Side chains at the interface of a nanobody and a CBS domain protein

The starting design was a nanobody modelled against a CBS domain containing protein from Alphaproteobacteria. It sat on a patch of helix, strand and loop, making most of its contacts through CDR2, the second of its binding loops. Every structure and effect described here was predicted, and none rests on a binding measurement.

Target sequence: MTPFIAKLIERGCVTVNADSALETVVDMLVKWGIGTVVVADQNMQVLGILSERDIIRHLSKGKTLEGMKAQDLMTAKVITVDQQVTSSELMHLMTKNRIRHVPITKDKKLVGIVSIGDVVKRMLEKYERETELIKQFINS

Starting nanobody: QLQLVESGGGLVQAGGSMRLSCAASRNIEYMQLGWHRQAPGKQRELVAKIVNKVTYYADSVKGRFTISRDNTKNTVYLQMNSLKVEDTAVYYCAALKVGSDDFYWGQGTQVTVSS

Predicted structure:
């Protein structure tokens, strides 16, 4: 497990149940100050991902939250990764599948989430360090 | 302004158990909550953390320590079982509101594990 993944697991994530009312999901997003929740069952198995964007898109069609549940709006086909994944593998996976968030699992149980922003930041840090090493070699 | 007050520390024999409590002055339901410790001559380290329903434990305490909370009492707990001499440290309660710089520490409670 890389230090990058270890920090994301330490950060954790926020979950809701499949049958959670959408009003509850909105409240969770606001109260936790986050843009995405993982929909999970009682065994911490990942069922889906639900974001602010999903809710805004729903509302933009003139629909309400009344009577809606997390499972009705979530993305149900979720690609997950285990704790052994690297940032480079994540960048490839996210780009290829055009996804912005990937839940992290350990022993098939949810332990965290990684965003494309997390991966981009990590890749930029790696690139900047390599560029500095090259400059030092050239200037020596 | 959130205040955190730890209690339940003290002297315990190796192999024993102890439960730490952290009383918060305000609602903690939507905060990241954790316990850190600092042994003499060492840097403060994260021991356990809870975010919503997801828990994290340092490898050194997995299977022995359990973090929990009671939102009705605004209290965070650390159950420590099978204690070892190397668990001797000052234990600090911590709280973070995501999306802000509001990070809060308690003043700490001493845990001393004797052989």
């Amino acid at each position: 497990m890389t230090p990058f993944i270890a920090k994301l697991i330490e950060r954790g994530c926020v979950t809701v149940n499949a049958d959670s009312a959408l009003e509850t999901v909105v409240d969770m997003l606001v109260k936790w100050g986050i843009g995405t929740v993982v929909v999970a069952d009682q065994n911490m198995q990942v069922l889906g991902i639900l974001s602010e964007r999903d809710i805004i898109r729903h509302l933009s069609k003139g629909k309400t939250l009344e009577g809606m549940k997390a499972q009705d709006l979530m993305t149900a086909k979720v690609i997950t990764v285990d704790q052994q994944v690297t940032s480079s593998e994540l960048m490839h996976l996210m780009t290829k599948n055009r996804i912005r968030h990937v839940p992290i699992t350990k022993d098939k149980k949810l332990v965290g989430i990684v965003s494309i922003g997390d991966v981009v930041k990590r890749m930029l840090e790696k690139y900047e360090r390599e560029t500095e090493l090259i400059k030092q070699f050239i200037n020596s | 302004q959130l205040q955190l007050v730890e209690s339940g520390g003290g002297l315990v024999q190796a192999g024993g158990s102890m439960r730490l409590s952290c009383a918060a002055s305000r609602n903690i339901e939507y905060m990241q909550l954790g316990w850190h410790r600092q042994a003499p001559g060492k840097q403060r380290e994260l021991v356990a953390k809870i975010v919503n329903k997801v828990t994290y434990y340092a490898d050194s305490v997995k299977g022995r320590f359990t973090i929990s909370r009671d939102n009705t009492k605004n209290t965070v707990y650390l159950q420590m079982n099978s204690l070892k001499v190397e668990d001797t440290a000052v234990y600090y309660c911590a709280a973070l509101k995501v999306g802000s710089d509001d990070f809060y520490w308690g003043q700490g409670t001493q845990v001393t594990v004797s052989s």

Residues are numbered sequentially along each chain, without an antibody numbering scheme. At the start, the binder's Tyr30, Val51 and Asn52 gathered around target Trp32, while its Leu46, Lys49 and Tyr56 met target Glu10. Each mutant was made from, and compared with, the best design up to that point, called the working design.

The first mutant combined Leu33Val in CDR1 with Val54Asn in CDR2. Leu33 had no steady contact with the target, and Val54 rested against target Cys13 and Val111. Predicted affinity rose, and both replacements entered the working design. Val33 also lacked a steady contact, but Asn54 hydrogen-bonded to target Thr15 and lay against Met44. The nanobody shifted: its Gln32 took over from Lys49 in bonding to the backbone of target Glu10, and in CDR3 its Val98 and Gly99 engaged target Val14 and Arg11, respectively. An amide is a natural partner for a threonine hydroxyl, though neither replacement can be credited alone.

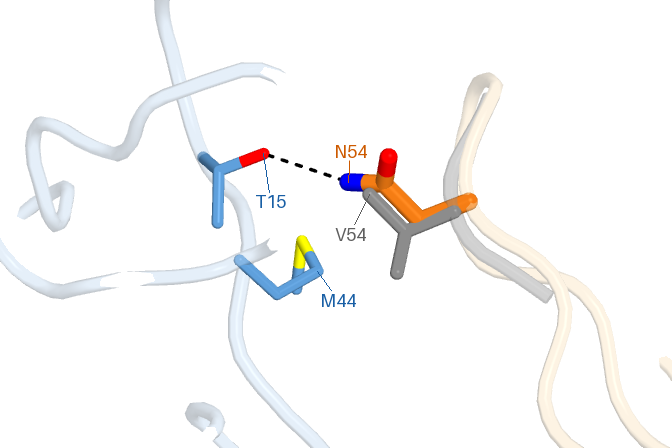
Val54Asn beside target Thr15 and Met44, with the old side chain in gray laid onto the new pose, the new one in orange and target residues in blue. Only one of the repeated predictions is pictured each time, with dashes for its possible hydrogen bonds; only those that persist from model to model count as bonds in the text.

Lys97Phe changed a CDR3 lysine that only grazed target Trp32 and Gly33. The modelled interaction got much weaker, and the mutant could not be placed reliably on the target. A flexible, charged side chain may suit this edge of the interface better than a rigid ring, but such light contacts did not explain the size of the loss.

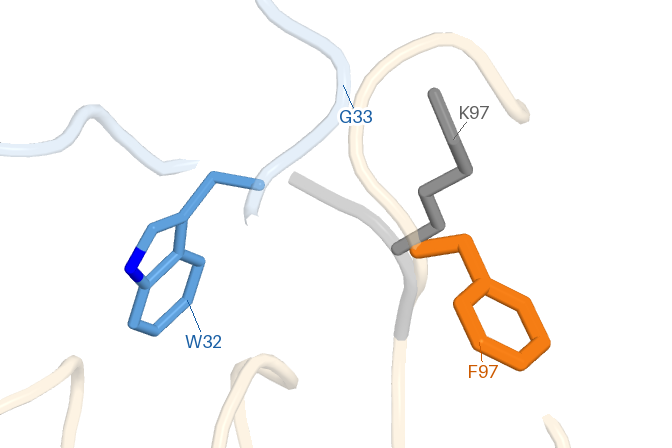
Lys97Phe, laid onto the working design's pose, near target Trp32 and Gly33.

Next came Asn54Gln with Gly99Arg. Asn54 contacted target Thr15 and Met44, while Gly99 hydrogen-bonded through its backbone to target Arg11. The pair was predicted to be strongly deleterious, and no dependable pose emerged. The longer amide might have overshot Thr15, and the arginine would have brought bulk and positive charge toward Arg11.

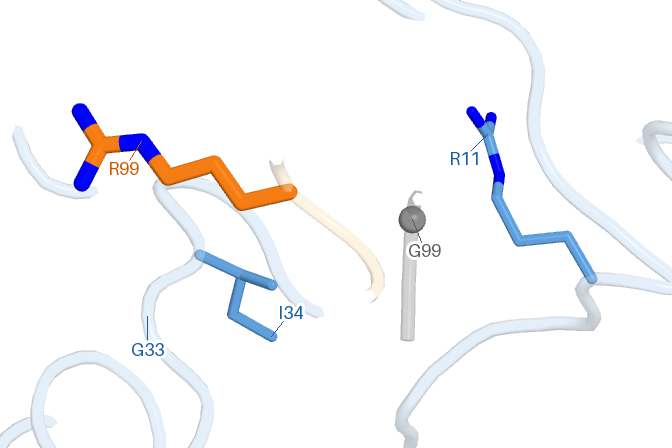
Gly99Arg with target Arg11, Gly33 and Ile34.

Tyr30Leu was paired with Asp101Ser. In CDR1, Tyr30 lay against target Lys31 and Trp32, and in CDR3, Asp101 formed a salt bridge with target Arg11. Predicted affinity fell sharply, leaving the binder's position uncertain. Leucine lacks tyrosine's flat aromatic face and serine lacks aspartate's charge, so either loss could have been responsible.

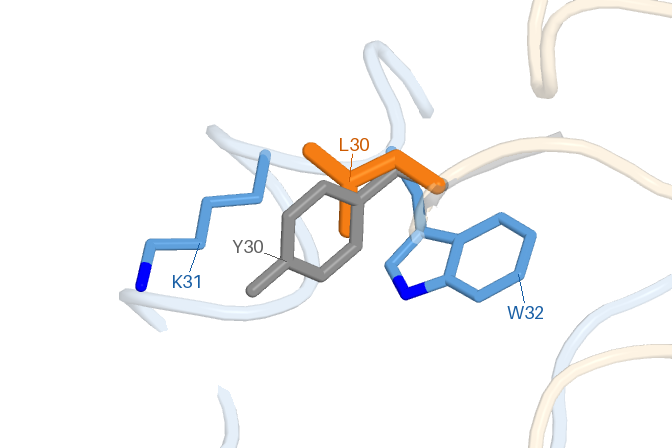
Tyr30Leu, overlaid on the working design's pose, beside target Lys31 and Trp32.

Gly99Ile put a branched side chain on the residue whose backbone bonded to target Arg11. This was predicted to impair binding severely, and it yielded no trustworthy arrangement of the complex. Glycine fits tight spaces and adopts backbone angles that are difficult for isoleucine, and CDR3 probably relied on one of those abilities.

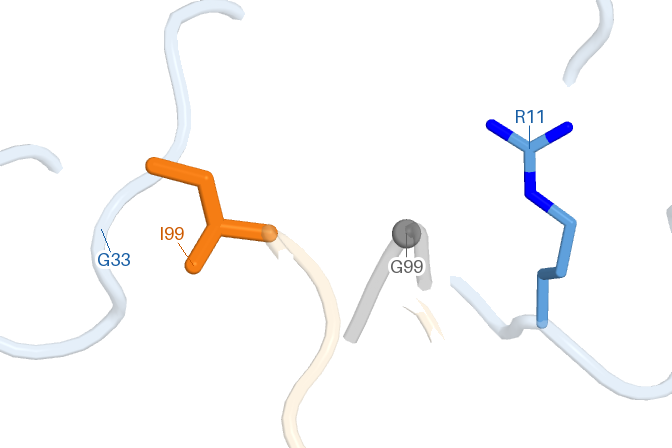
Gly99Ile, laid onto the working design's pose, with target Arg11 and Gly33.

One position earlier, Val98Thr altered a side chain nestled among target Cys13, Val14 and Trp32. The replacement was predicted to be very harmful, and its contacts could not be assigned with confidence. Threonine has nearly the shape of valine, with a hydroxyl in place of a methyl group, so the likely cost was putting a polar group against a largely nonpolar surface.

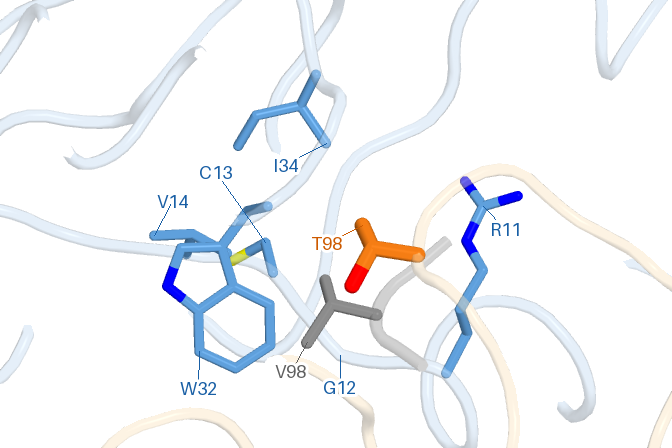
Val98Thr among target residues including Cys13, Val14 and Trp32.

Another mutant joined Asn52Asp to Gly99Tyr. Asn52, in CDR2, leaned on target Trp32, and Gly99 had its backbone link to target Arg11. Together they made the modelled interaction far weaker, with no clear docking position. A negative charge beside the tryptophan and a large ring in place of glycine were both plausible causes.

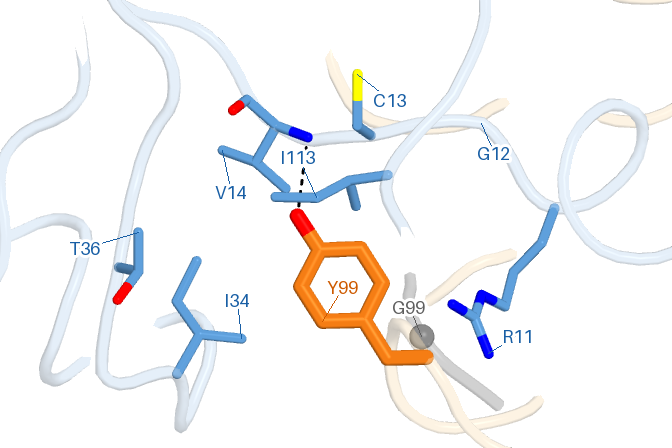
Gly99Tyr with target residues including Arg11, Val14, Ile34 and Ile113.

Tyr30Leu and Val98Thr were then combined, changing the tyrosine on target Lys31 and Trp32 and the valine on target Cys13, Val14 and Trp32. Predicted affinity fell a long way, and the pose was unresolved. Val98Thr had done similar damage alone, so this mutant revealed little about the leucine except that it offered no rescue.

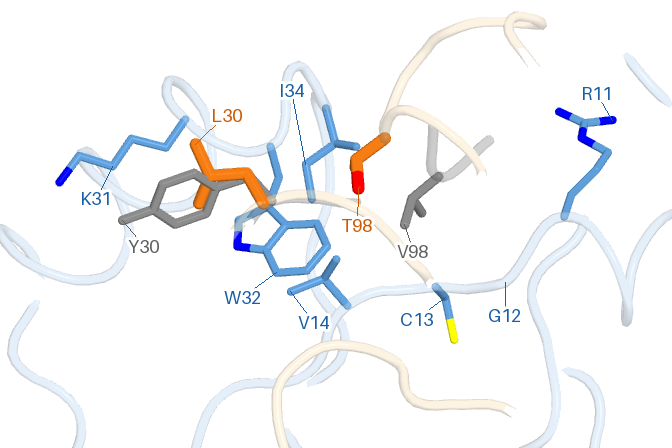
Val98Thr and Tyr30Leu, overlaid on the working design's pose, near target Cys13, Val14, Lys31 and Trp32.

Phe103Ile exchanged a CDR3 ring that just brushed target Glu10 for a shorter, branched side chain. It was predicted to impair binding greatly, and no convincing complex resulted. The faint original contact did not account for this, although the ring may have helped support the shape of CDR3.

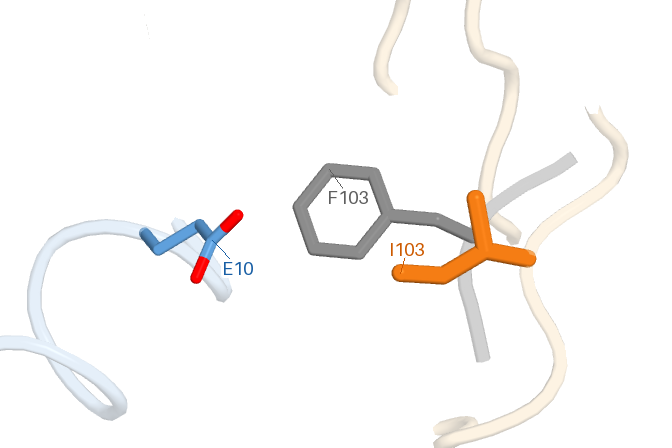
Phe103Ile beside target Glu10.

Gly99Arg was also tried alone, at the glycine that bonded to target Arg11. The modelled interaction again became much weaker, without a reliable pose. The arginine was therefore enough to cause a large loss, perhaps through crowding or backbone strain, and the effect of its earlier partner, Asn54Gln, remained unknown.

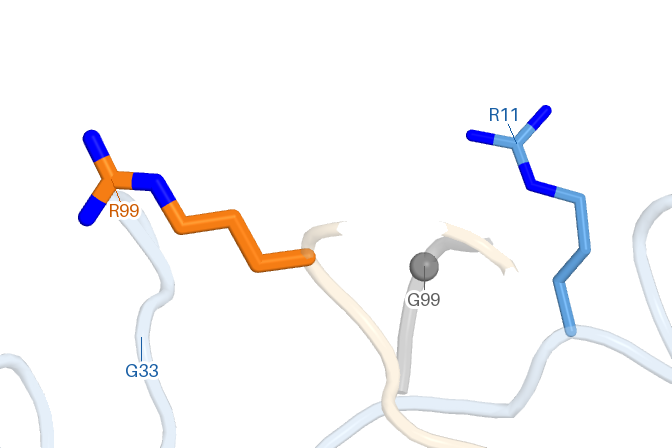
Gly99Arg, laid onto the working design's pose, near target Arg11 and Gly33.

Tyr56Val and Lys97Ser shortened two peripheral side chains. Tyr56, in CDR2, lightly touched target Met44, and Lys97 skimmed target Trp32 and Gly33. This combination was predicted to be highly deleterious, and where the binder sat became unclear. The contacts offered no explanation, but these residues may have mattered to the nanobody's own structure.

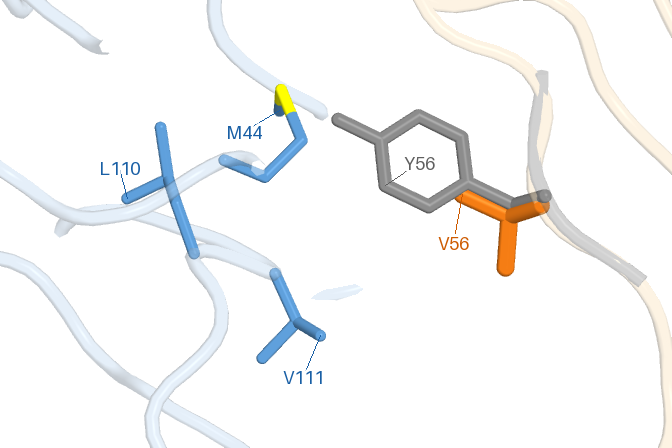
Tyr56Val, overlaid on the working design's pose, with target Met44, Leu110 and Val111.

Phe103Tyr added a hydroxyl to the ring that brushed target Glu10. Predicted affinity rose sharply, and this mutant became the working design. Tyr103 hydrogen-bonded to Glu10, the binder's framework residue His36 settled against the same glutamate, and its Lys49 regained a bond to the Glu10 backbone. Binder Val98 traded target Val14 for Arg11, while Gly99 lost its backbone-to-backbone bond with Arg11. Tyrosine probably helped by keeping the ring that isoleucine had removed while offering a hydrogen-bond donor to the glutamate.

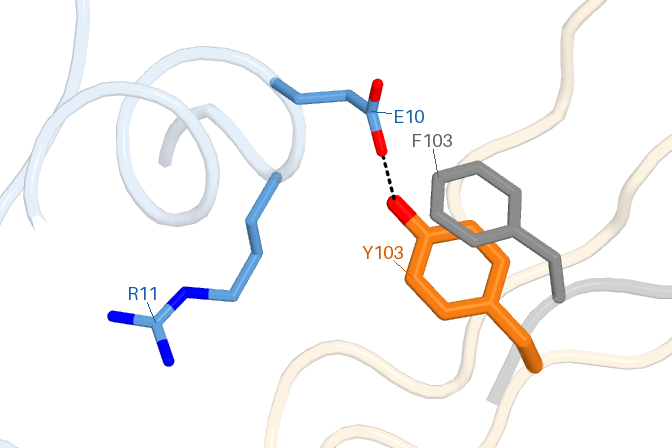
Phe103Tyr with target Glu10 and Arg11.

On that background, Tyr30Phe was combined with Val51Gly. Tyr30 hydrogen-bonded to target Lys31 as well as lying against it and Trp32, and Val51, in CDR2, covered target Val14 and Trp32. The pair was predicted to be very harmful. Phe30 kept the packing but lost the hydrogen bond, and Gly51 scarcely reached Trp32. Binder Asn52 gained contacts with target Thr15 and Met28, but Gln32 and Lys49 let go of the target's Glu10 backbone, and Asn54 lost its bond to Thr15. The missing hydroxyl, the gap left by valine, or both may have unsettled the interface.

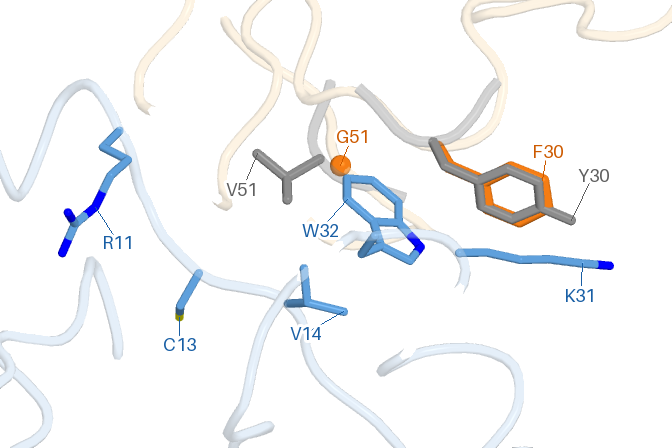
Tyr30Phe and Val51Gly with target residues including Val14, Lys31 and Trp32.

Val51Leu and Val98Trp enlarged two valines, the first touching target Val14 and Trp32 and the second target Arg11 and Trp32. The modelled interaction got far weaker. Leu51 met target Gly12, Cys13 and Trp32, while Trp98 spread from Arg11 through Val14 and onto Ile34 and Ile113, leaving Trp32. Meanwhile, the binder's His36, Lys49 and Leu96 lost contacts with target Glu10, Ile9 and Arg11, respectively. The added bulk seemed to win local contact at the expense of the surrounding fit.

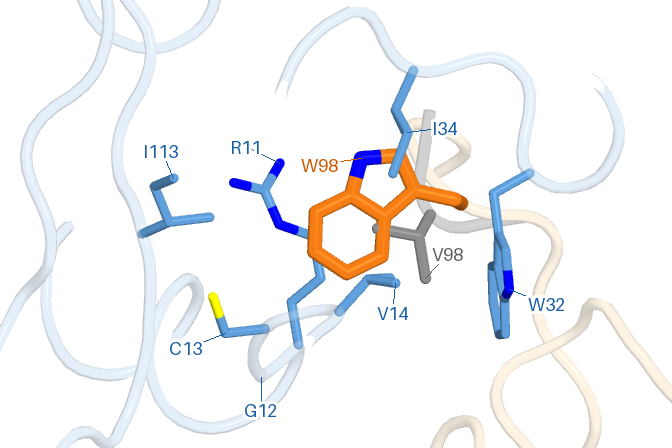
Val98Trp among target residues including Arg11, Val14, Trp32, Ile34 and Ile113.

Gly99Phe changed a glycine that by now made only glancing contact with target Trp32, Gly33 and Ile34. A steep fall in predicted affinity followed. Phe99 pressed against target Arg11, Ile34 and Ile113, but binder Val98 lost its contact with Arg11, and binder Asp101 switched its salt bridge from Arg11 to target Lys121. Although Asp101 also escaped the like charge of target Asp118, the ring apparently disrupted more around Arg11 than it contributed.

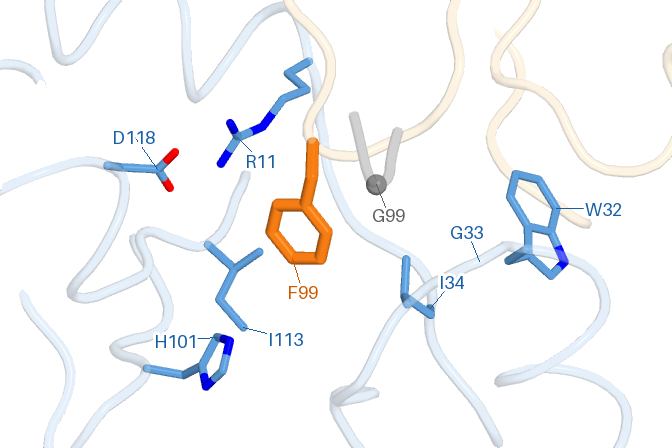
Gly99Phe with target residues including Arg11, Ile34, Ile113 and Asp118.

Gly99Gln placed a flexible, neutral, polar side chain at the same spot beside target Trp32, Gly33 and Ile34. It was predicted to impair binding heavily, and the complex had no well-defined pose. With branched, charged, aromatic and polar replacements all faring poorly, the simplest inference was that this position depended on glycine's small size or backbone freedom.

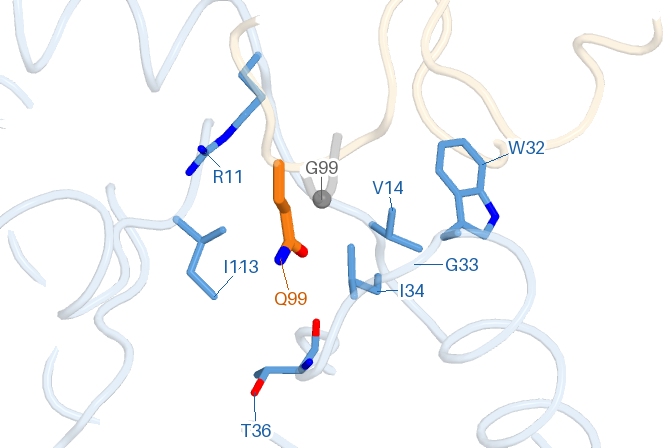
Gly99Gln, laid onto the working design's pose, near target Arg11, Trp32, Gly33 and Ile34.

Asn52Trp replaced the small CDR2 amide that leaned on target Trp32. Predicted affinity fell substantially. Trp52 kept that contact, reached target Val14 and Met28, and hydrogen-bonded to the backbone of target Thr15. Elsewhere, the binder's Gln32 and His36 lost their hold on target Glu10, and its Lys49 lost a bond to the backbone of target Ile9. Making room for the large ring may have drawn the nanobody away from that helix.

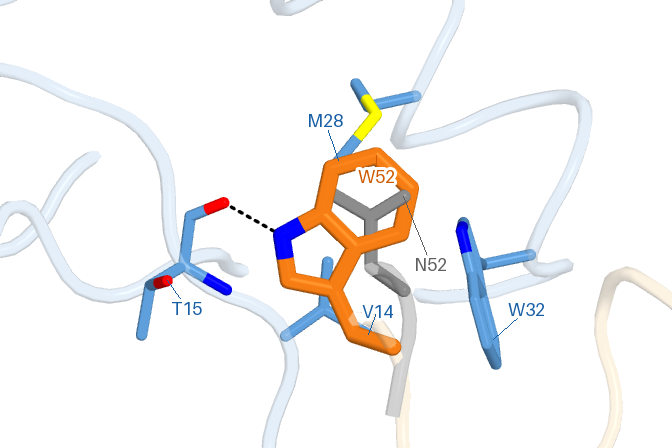
Asn52Trp with target Val14, Thr15, Met28 and Trp32.

Asn52Leu was paired with Leu96Tyr, changing the asparagine on target Trp32 and a CDR3 leucine that lay against target Arg11. The mutant was predicted to be strongly deleterious and could not be positioned with any certainty. Tyrosine might have crowded Arg11, or leucine might have fitted less well than the amide, but the two effects could not be separated.

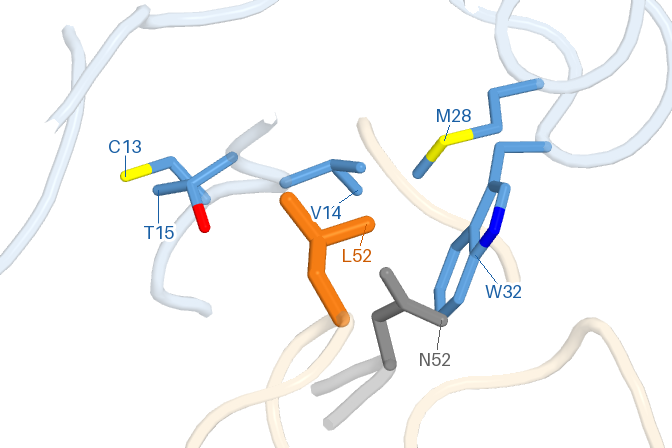
Asn52Leu, overlaid on the working design's pose, near target Val14, Thr15, Met28 and Trp32.

The best design overall carried Leu33Val, Val54Asn and Phe103Tyr. Its interface was confidently modelled, and its predicted affinity stood far above that of the start.

Final nanobody: QLQLVESGGGLVQAGGSMRLSCAASRNIEYMQVGWHRQAPGKQRELVAKIVNKNTYYADSVKGRFTISRDNTKNTVYLQMNSLKVEDTAVYYCAALKVGSDDYYWGQGTQVTVSS

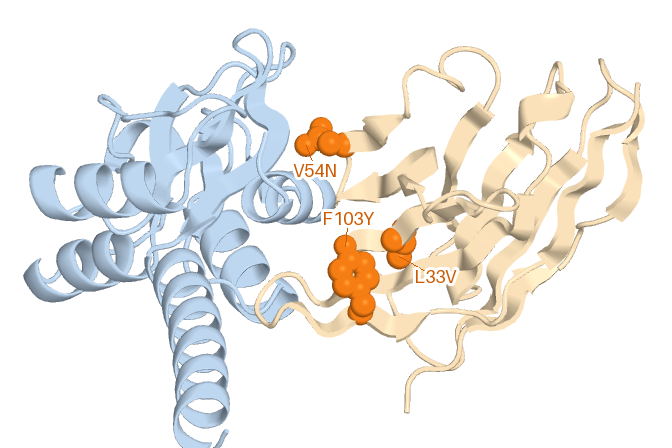
The whole final complex, with the target in pale blue, the binder in pale orange and the side chains that differ from the start as orange spheres.

Against this target, the predictions favored a binder that surrounded the helix residues Glu10 and Arg11. Target Glu10 was best served by an aromatic hydrogen-bond donor at binder position 103, with His36 and Leu46 packed alongside and Gln32 and Lys49 bonding to its backbone. Target Arg11 was met by the binder's nonpolar Leu96 and Val98 and its negatively charged Asp101. Around target Trp32, the favored binder had tyrosine at 30, compact hydrophobic side chains at 51 and 98, and a small amide at 52, with another asparagine at 54 reaching target Thr15. The evidence was most direct for binder positions 52, 97, 98, 99 and 103, each of which was changed alone.

The predictions disfavored any side chain tried in place of the binder's Gly99, a polar group at 98, an aromatic ring at 52 or 97, and loss of the ring at 103. They also argued against adding bulk simply to touch more of the target, since large side chains that gained contacts of their own repeatedly cost the binder others at target Glu10 or Arg11.